The site on this DUF493 family protein, from a Flavobacteriales bacterium, posed a problem of mixed chemistry. Greasy side chains from a helix, several strands and both ends of the chain lay among lysines, so a binder had to cover hydrophobic surface while leaving charged groups either paired or in water. The binder was an antibody Fv, with VH and VL each numbered sequentially along the chain. All structures and outcomes were computer predictions, based on a model's assessment of the interface, and none was measured.

Target sequence: MRIFAADMDDEKREDLRQKLEAFHTWPSVYIYKFIFPTDIDKLAELKERFPEDVEYSLKSSSTGKYTSVTIKEMVLSADVIFQRYEDVSEIEGIISL

Starting design: VH: EVKLHQSGAELVNPGASVKISCKAPGYSFKIELTEWVKQRPGHGLEWIGEITPGIPFTNYNEKFKDKATFTADTSSNTAYMQLSSLTSDDSAVYYCAKGDFDYWGQGTTVTVSS VL: DIELTQSPSSMYASLGERVTITCKASQDIFYEVNWFQQKPGKSPKTLIYHIMLLKDGVPSRFSGSGSGQDYSLIISSLEFEDMGIYYCLQGEDDEDTFGGGTKLELK

At the start, VH lay against the target's strands around I35 and Y66, while VL covered the helix around F23 and paired its D94 with target K33 and K59.

## Design 1: VH F57V/D100Y

VH F57V/D100Y was expected to be a weaker binder than the start. The ring of VH F57, in CDR-H2, had spread over target I35, K59 to S61 and Y66 to S68, whereas valine reached only I35, S61 and Y66. In CDR-H3, tyrosine only grazed target M1, which the aspartate had rested against. The shrunken CDR-H2 footprint was a plausible cause, although the edits were not separated.

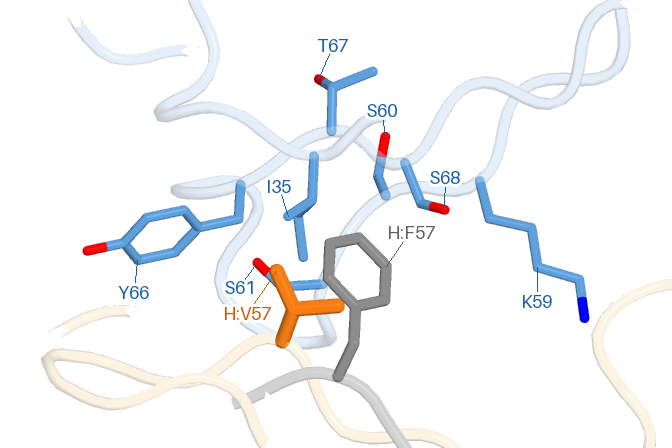
VH F57V beside target I35, K59 to S61 and Y66 to S68, with the old side chain gray, the new one orange and target residues blue. In every panel, a dashed line is a polar contact in that particular model; the discussion ignores those that don't recur across predictions.

## Design 2: VH K30R, VL Y49D

With VH K30R and VL Y49D, predicted affinity was far lower. No reliable binding arrangement emerged, so only the old contacts offered clues. VH K30 had sat near target R2, and arginine preserved that like charge. VL Y49, a framework residue, had rested on target I3, a hydrocarbon side chain that would be a poor partner for aspartate.

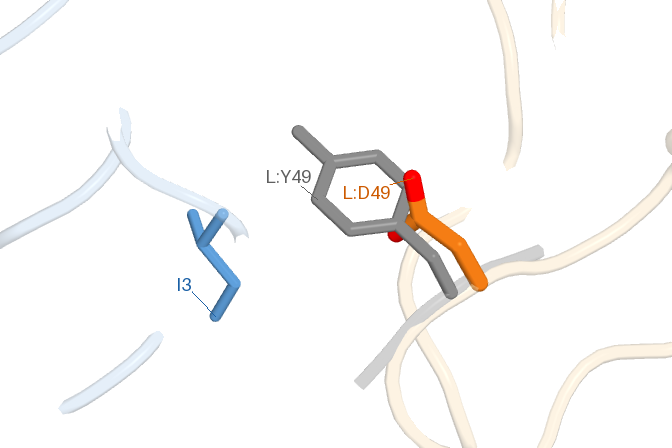
VL Y49D with target I3.

## Design 3: VH E50G/D100N

VH E50G/D100N also lowered predicted affinity. Neither residue at VH 50, in CDR-H2, touched the target consistently. VH N100 stayed against target M1 and added a hydrogen bond between their backbones, but VH F57 lost target K59 and S60, and VL Y49 lost I3. Glycine may have loosened CDR-H2, though the contacts could not establish this.

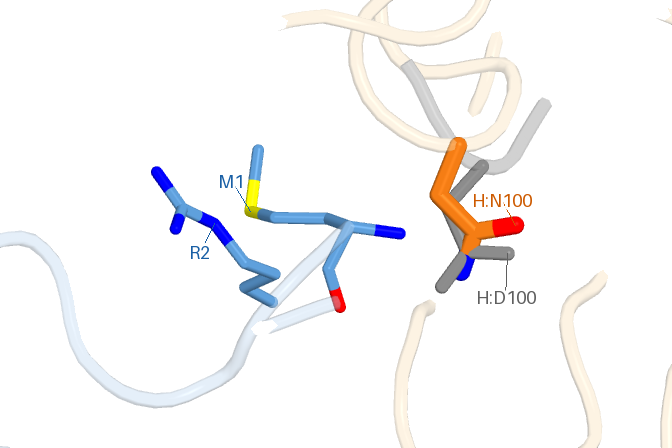
VH D100N with target M1 and R2.

## Design 4: VL F30Y

VL F30Y left predicted affinity about the same, and the start remained the running best. Either ring at this CDR-L1 position lay against target V29, so the added hydroxyl appeared to be tolerated without contributing.

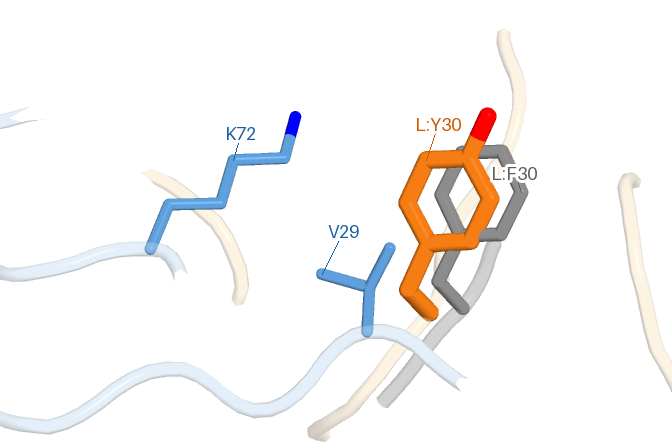
VL F30Y with target V29 and K72.

## Design 5: VH F57V, VL M52A

Combining VH F57V with VL M52A gave what was expected to be a much weaker binder. The model could not place it with confidence. Phenylalanine had covered the strand patch around target I35, and methionine, in CDR-L2, had touched helix residues L20 and F23. Both patches were offered smaller side chains at once, leaving their shares of the loss unknown.

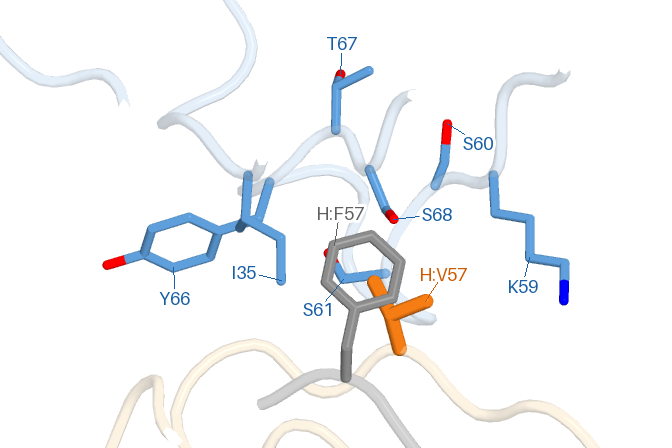
VH F57V with target I35, K59 to S61 and Y66 to S68.

## Design 6: VH F57V, VL F30Y

Predicted affinity was far lower for VH F57V with VL F30Y. Again the complex was too uncertain for new contacts to be read. Because VL F30Y alone had been neutral, suspicion fell on the loss of the broad VH F57 ring, although the edits might have interacted.

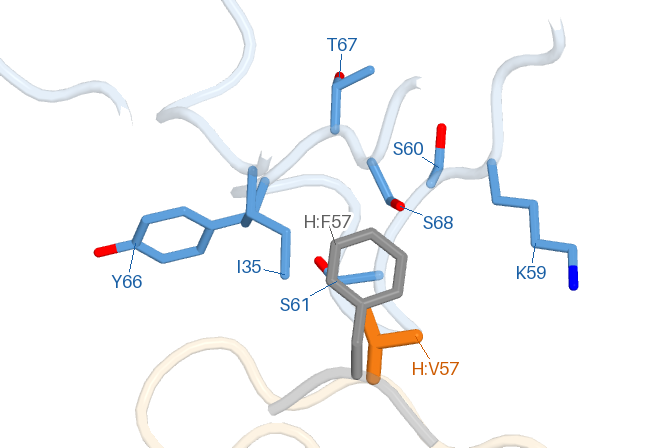
VH F57V, laid onto the earlier design's pose, with target I35, K59 to S61 and Y66 to S68.

## Design 7: VH I31K/D100Y

VH I31K/D100Y was expected to be a stronger binder and became the running best. Lysine in CDR-H1 gave up most of the isoleucine's contact with target I95. VH Y100, however, lay against both target M1 and R2, where aspartate had reached only M1, and an aromatic ring suits both methionine and arginine. The backbones of VH G99 and Y100 hydrogen-bonded to that of M1, and VL Y31 bonded to R2. A closer hold on the target's N-terminus may explain the gain, but D100Y had also appeared in the less favorable design 1 and was never tested alone.

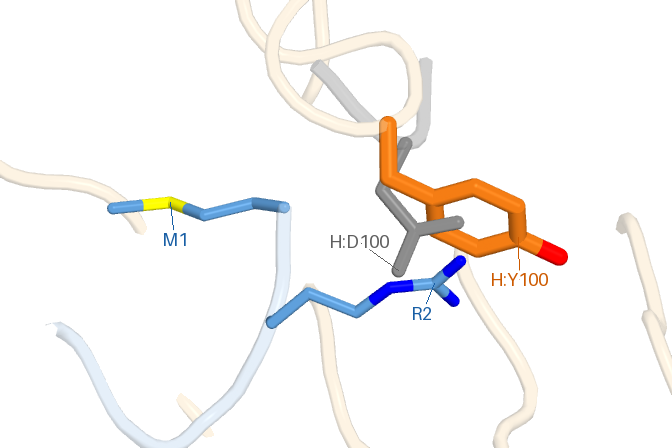
VH D100Y with target M1 and R2.

## Design 8: VH D102Y, VL F30V

Against the new running best, VH D102Y with VL F30V had lower predicted affinity. VL F30 had by then spanned target V29, I31 and K72, while valine only brushed I31. Tyrosine at VH 102, in CDR-H3, lost the aspartate's contact with target M1, and the new hydrogen bonds to M1 and R2 disappeared. Either the reduced strand coverage or the looser N-terminus could have been responsible.

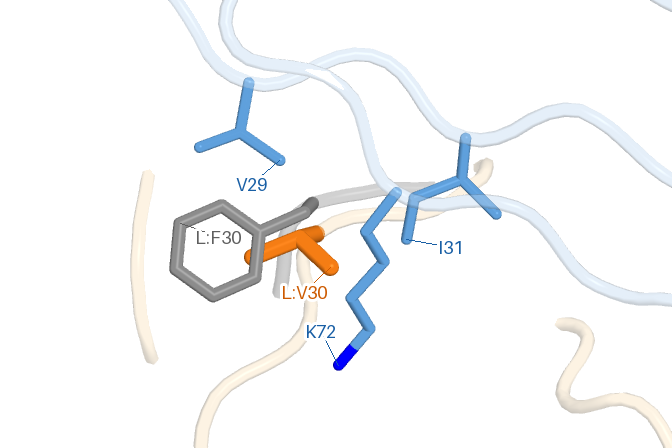
VL F30V with target V29, I31 and K72.

## Design 9: VH G99T/Y100V

VH G99T/Y100V was expected to bind more weakly than the running best. Threonine touched target M1 and valine touched M1 and R2, yet neither kept its predecessor's backbone hydrogen bond to M1. Both residues branch close to the backbone, which may have restricted the shape of CDR-H3.

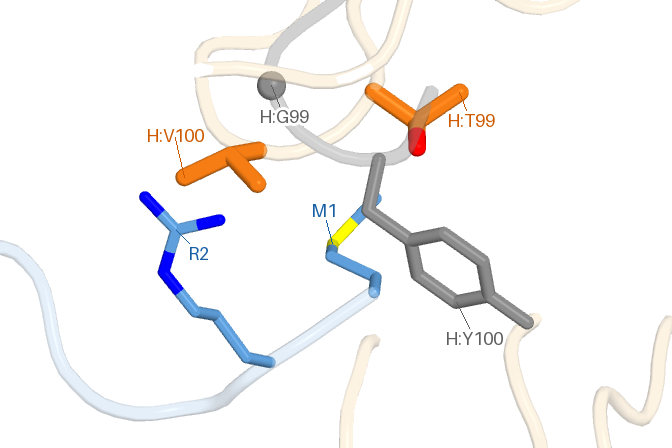
VH G99T/Y100V with target M1 and R2, the old binder laid onto the new pose.

## Design 10: VH L33F, VL Y49E

For VH L33F with VL Y49E, predicted affinity fell sharply. Phenylalanine in CDR-H1 kept the leucine's contact with target L97 and added I35. Glutamate retained only target I3, where tyrosine had covered M1, R2 and I3. The binder shifted, and CDR-H3 lost its backbone bonds to M1. Together with design 2, this suggested that an acid suited VL 49 poorly, though both designs carried a second edit.

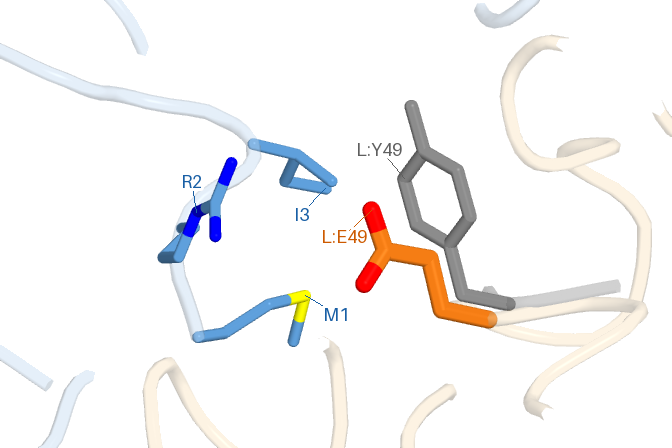
VL Y49E with target M1, R2 and I3.

## Design 11: VH T52I

VH T52I raised predicted affinity and was carried forward into the running best. Threonine in CDR-H2 had only skimmed target I35 and I95, whereas isoleucine settled against I95. Exchanging a hydroxyl for more hydrocarbon probably suited this greasy neighborhood, and the gain came despite a lost salt bridge between VL D56 and target K12.

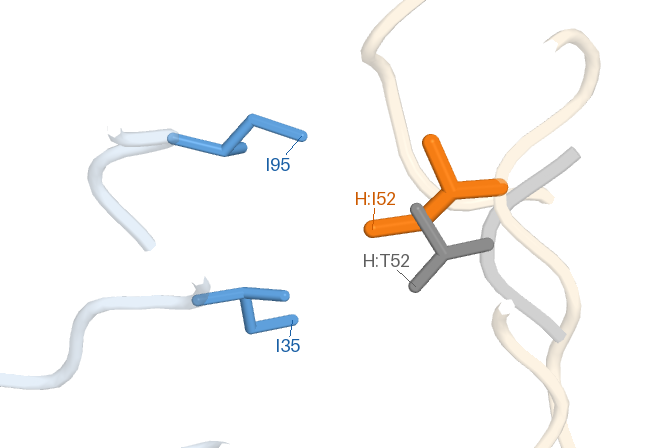
VH T52I with target I35 and I95.

## Design 12: VH D102A, VL F30Y

VH D102A with VL F30Y was expected to bind about as well as the running best, and was not kept. Alanine still touched target M1, and tyrosine covered target V29, I31 and K72 as phenylalanine had. The carboxylate at VH 102 thus seemed dispensable.

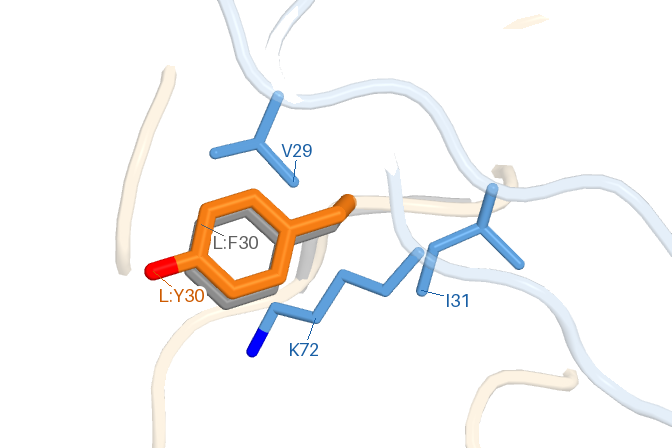
VL F30Y with target V29, I31 and K72.

## Design 13: VH F57L, VL G91I

VH F57L with VL G91I was predicted to be a weaker binder. Leucine held target I35 but traded Y66 for S61, giving up contact between two aromatic residues. In CDR-L3, the backbone of VL G91 had hydrogen-bonded to target K33, while isoleucine made no lasting contact. VH I52 also slid from target I95 to L97. Any of these losses could have contributed.

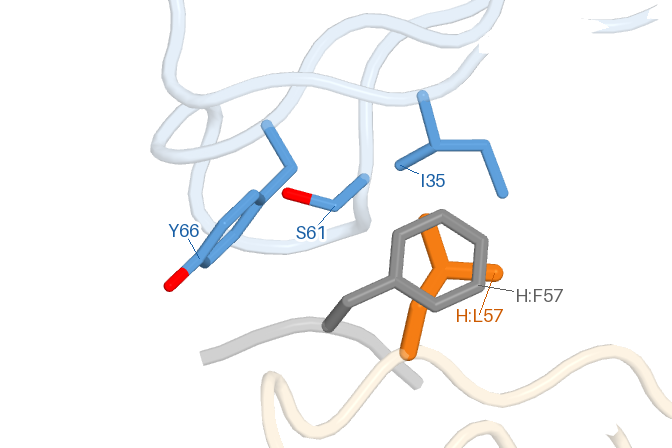
VH F57L with target I35, S61 and Y66.

## Design 14: VL F30Y

On this background, VL F30Y alone made no appreciable difference to predicted affinity. Both rings met target V29, I31 and K72, and the hydroxyl formed no evident new bond.

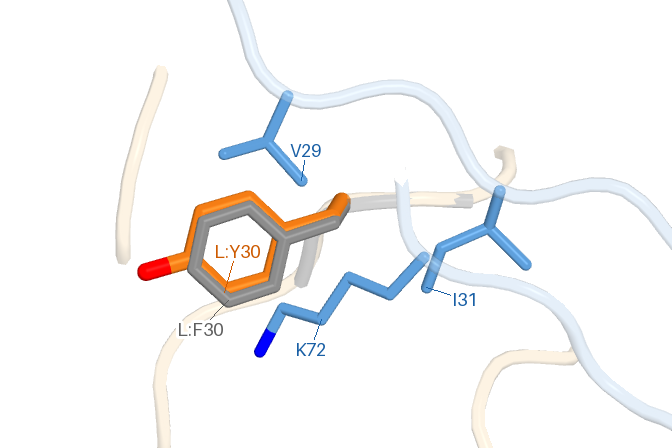
VL F30Y with target V29, I31 and K72.

## Design 15: VH G99R, VL I51L

Predicted affinity was lower with VH G99R and VL I51L. Arginine found no stable partner, and both CDR-H3 backbone bonds to target M1 were lost. Its bulk, or its charge near target R2, may have been unwelcome. In CDR-L2, leucine made only glancing contact with target F23, against which isoleucine had rested.

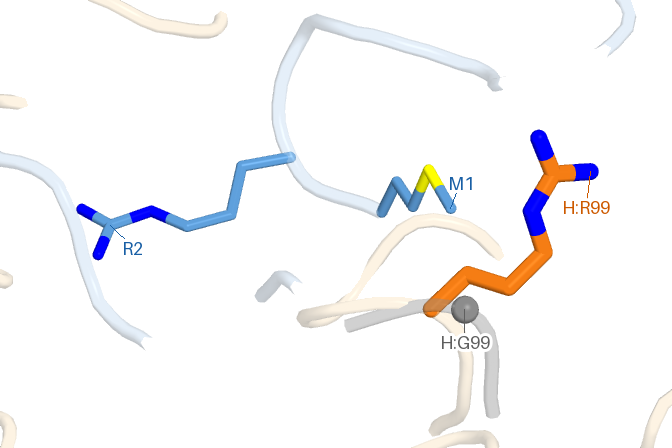
VH G99R with target M1 and R2.

## Design 16: VL I51G/M52A

VL I51G/M52A was expected to be a stronger binder and replaced the running best. Glycine hardly reached target F23, and alanine kept F23 but lost the methionine's contact with L20. Neighbors took up the surface: VL Y31 gained target F23 and H24, and VL L53 gained L20. Less bulk may have let VL sit closer to the helix. The gain came even though VH I52 left target I95 and the CDR-H3 backbone bonds to M1 vanished, so those contacts were not indispensable. M52A had accompanied a large predicted loss in design 5, so the credit belonged to this pair in this setting.

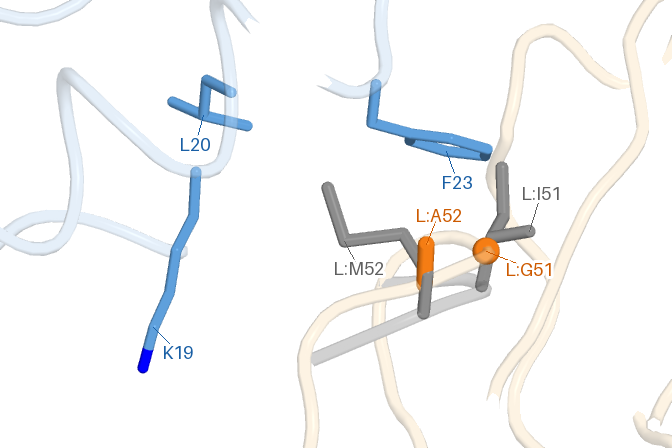
VL I51G/M52A with target K19, L20 and F23.

## Design 17: VL F30Y

Added to the updated running best, VL F30Y left predicted affinity essentially unchanged. Either ring covered target V29 and I31, again suggesting indifference to the hydroxyl.

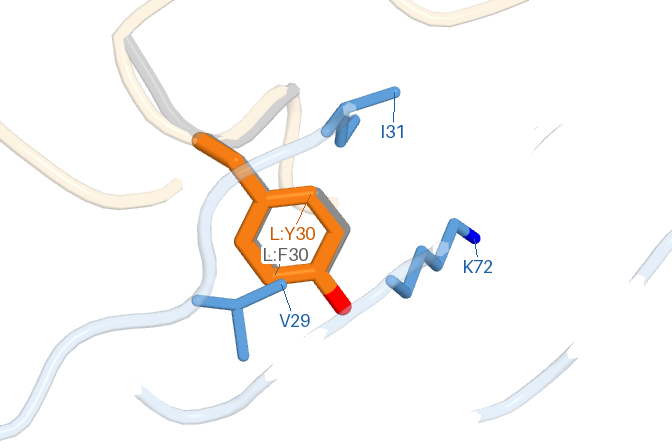
VL F30Y with target V29, I31 and K72.

## Design 18: VH F57V, VL K55E

VH F57V with VL K55E was expected to be a weaker binder. Valine kept the phenylalanine's contact with target I35 and even added Y66, while VH L33 lost target L97 and VH P56 lost Y66. Neither charge at VL 55, in CDR-L2, engaged the target steadily. The edited residues' own contacts did not explain the decline.

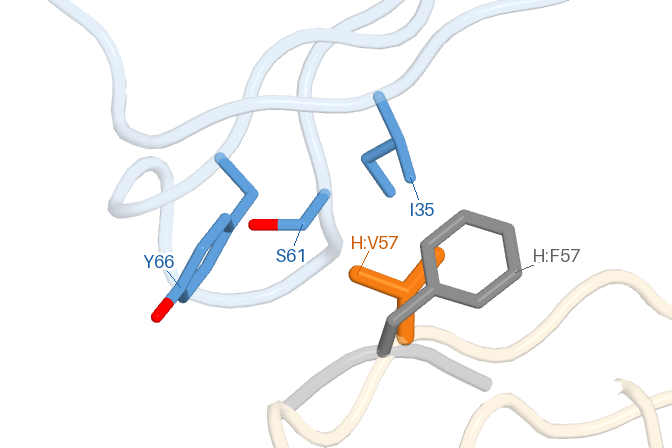
VH F57V with target I35, S61 and Y66.

## What the predictions favored

Design 16 was the best overall, carrying VH I31K/T52I/D100Y and VL I51G/M52A. Its predicted affinity was far higher than that of the start, and its interface was modelled with confidence.

Final design: VH: EVKLHQSGAELVNPGASVKISCKAPGYSFKKELTEWVKQRPGHGLEWIGEIIPGIPFTNYNEKFKDKATFTADTSSNTAYMQLSSLTSDDSAVYYCAKGYFDYWGQGTTVTVSS VL: DIELTQSPSSMYASLGERVTITCKASQDIFYEVNWFQQKPGKSPKTLIYHGALLKDGVPSRFSGSGSGQDYSLIISSLEFEDMGIYYCLQGEDDEDTFGGGTKLELK

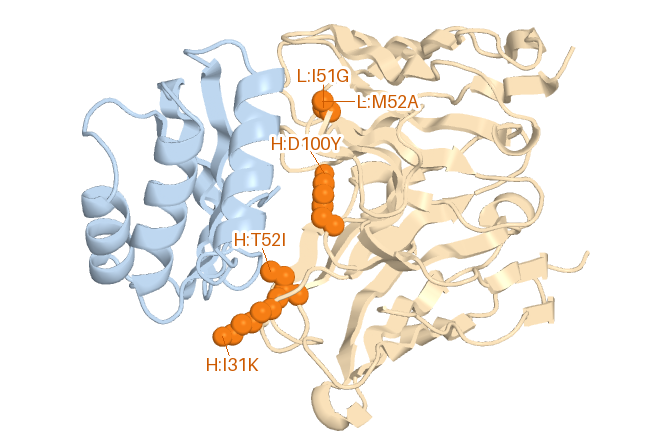
The whole final complex, with the target pale blue, the binder pale orange and side chains that differ from the start as orange spheres.

The predictions favored aromatic cover for the target's N-terminus and strands: tyrosines at VH 100 and VL 49 against target M1 and I3, phenylalanine at VH 57 against I35, and either phenylalanine or tyrosine at VL 30 against V29 and I31. At VH 52, near the target's C-terminus, isoleucine was preferred to threonine. At the helix, small residues at VL 51 and 52 were favored together, leaving VL Y31 and L53 to cover much of the surface around target L20 and F23. CDR-L3 met the target's lysines, with the backbones of VL G91 and D93 bonding to K33 and the acids VL E92 and D94 pairing with K72 and K59.

The edits to avoid, each seen only alongside another, were acids at VL 49, aliphatic replacements for the rings at VH 57 and VL 30, and larger residues in place of the glycines at VH 99 and VL 91.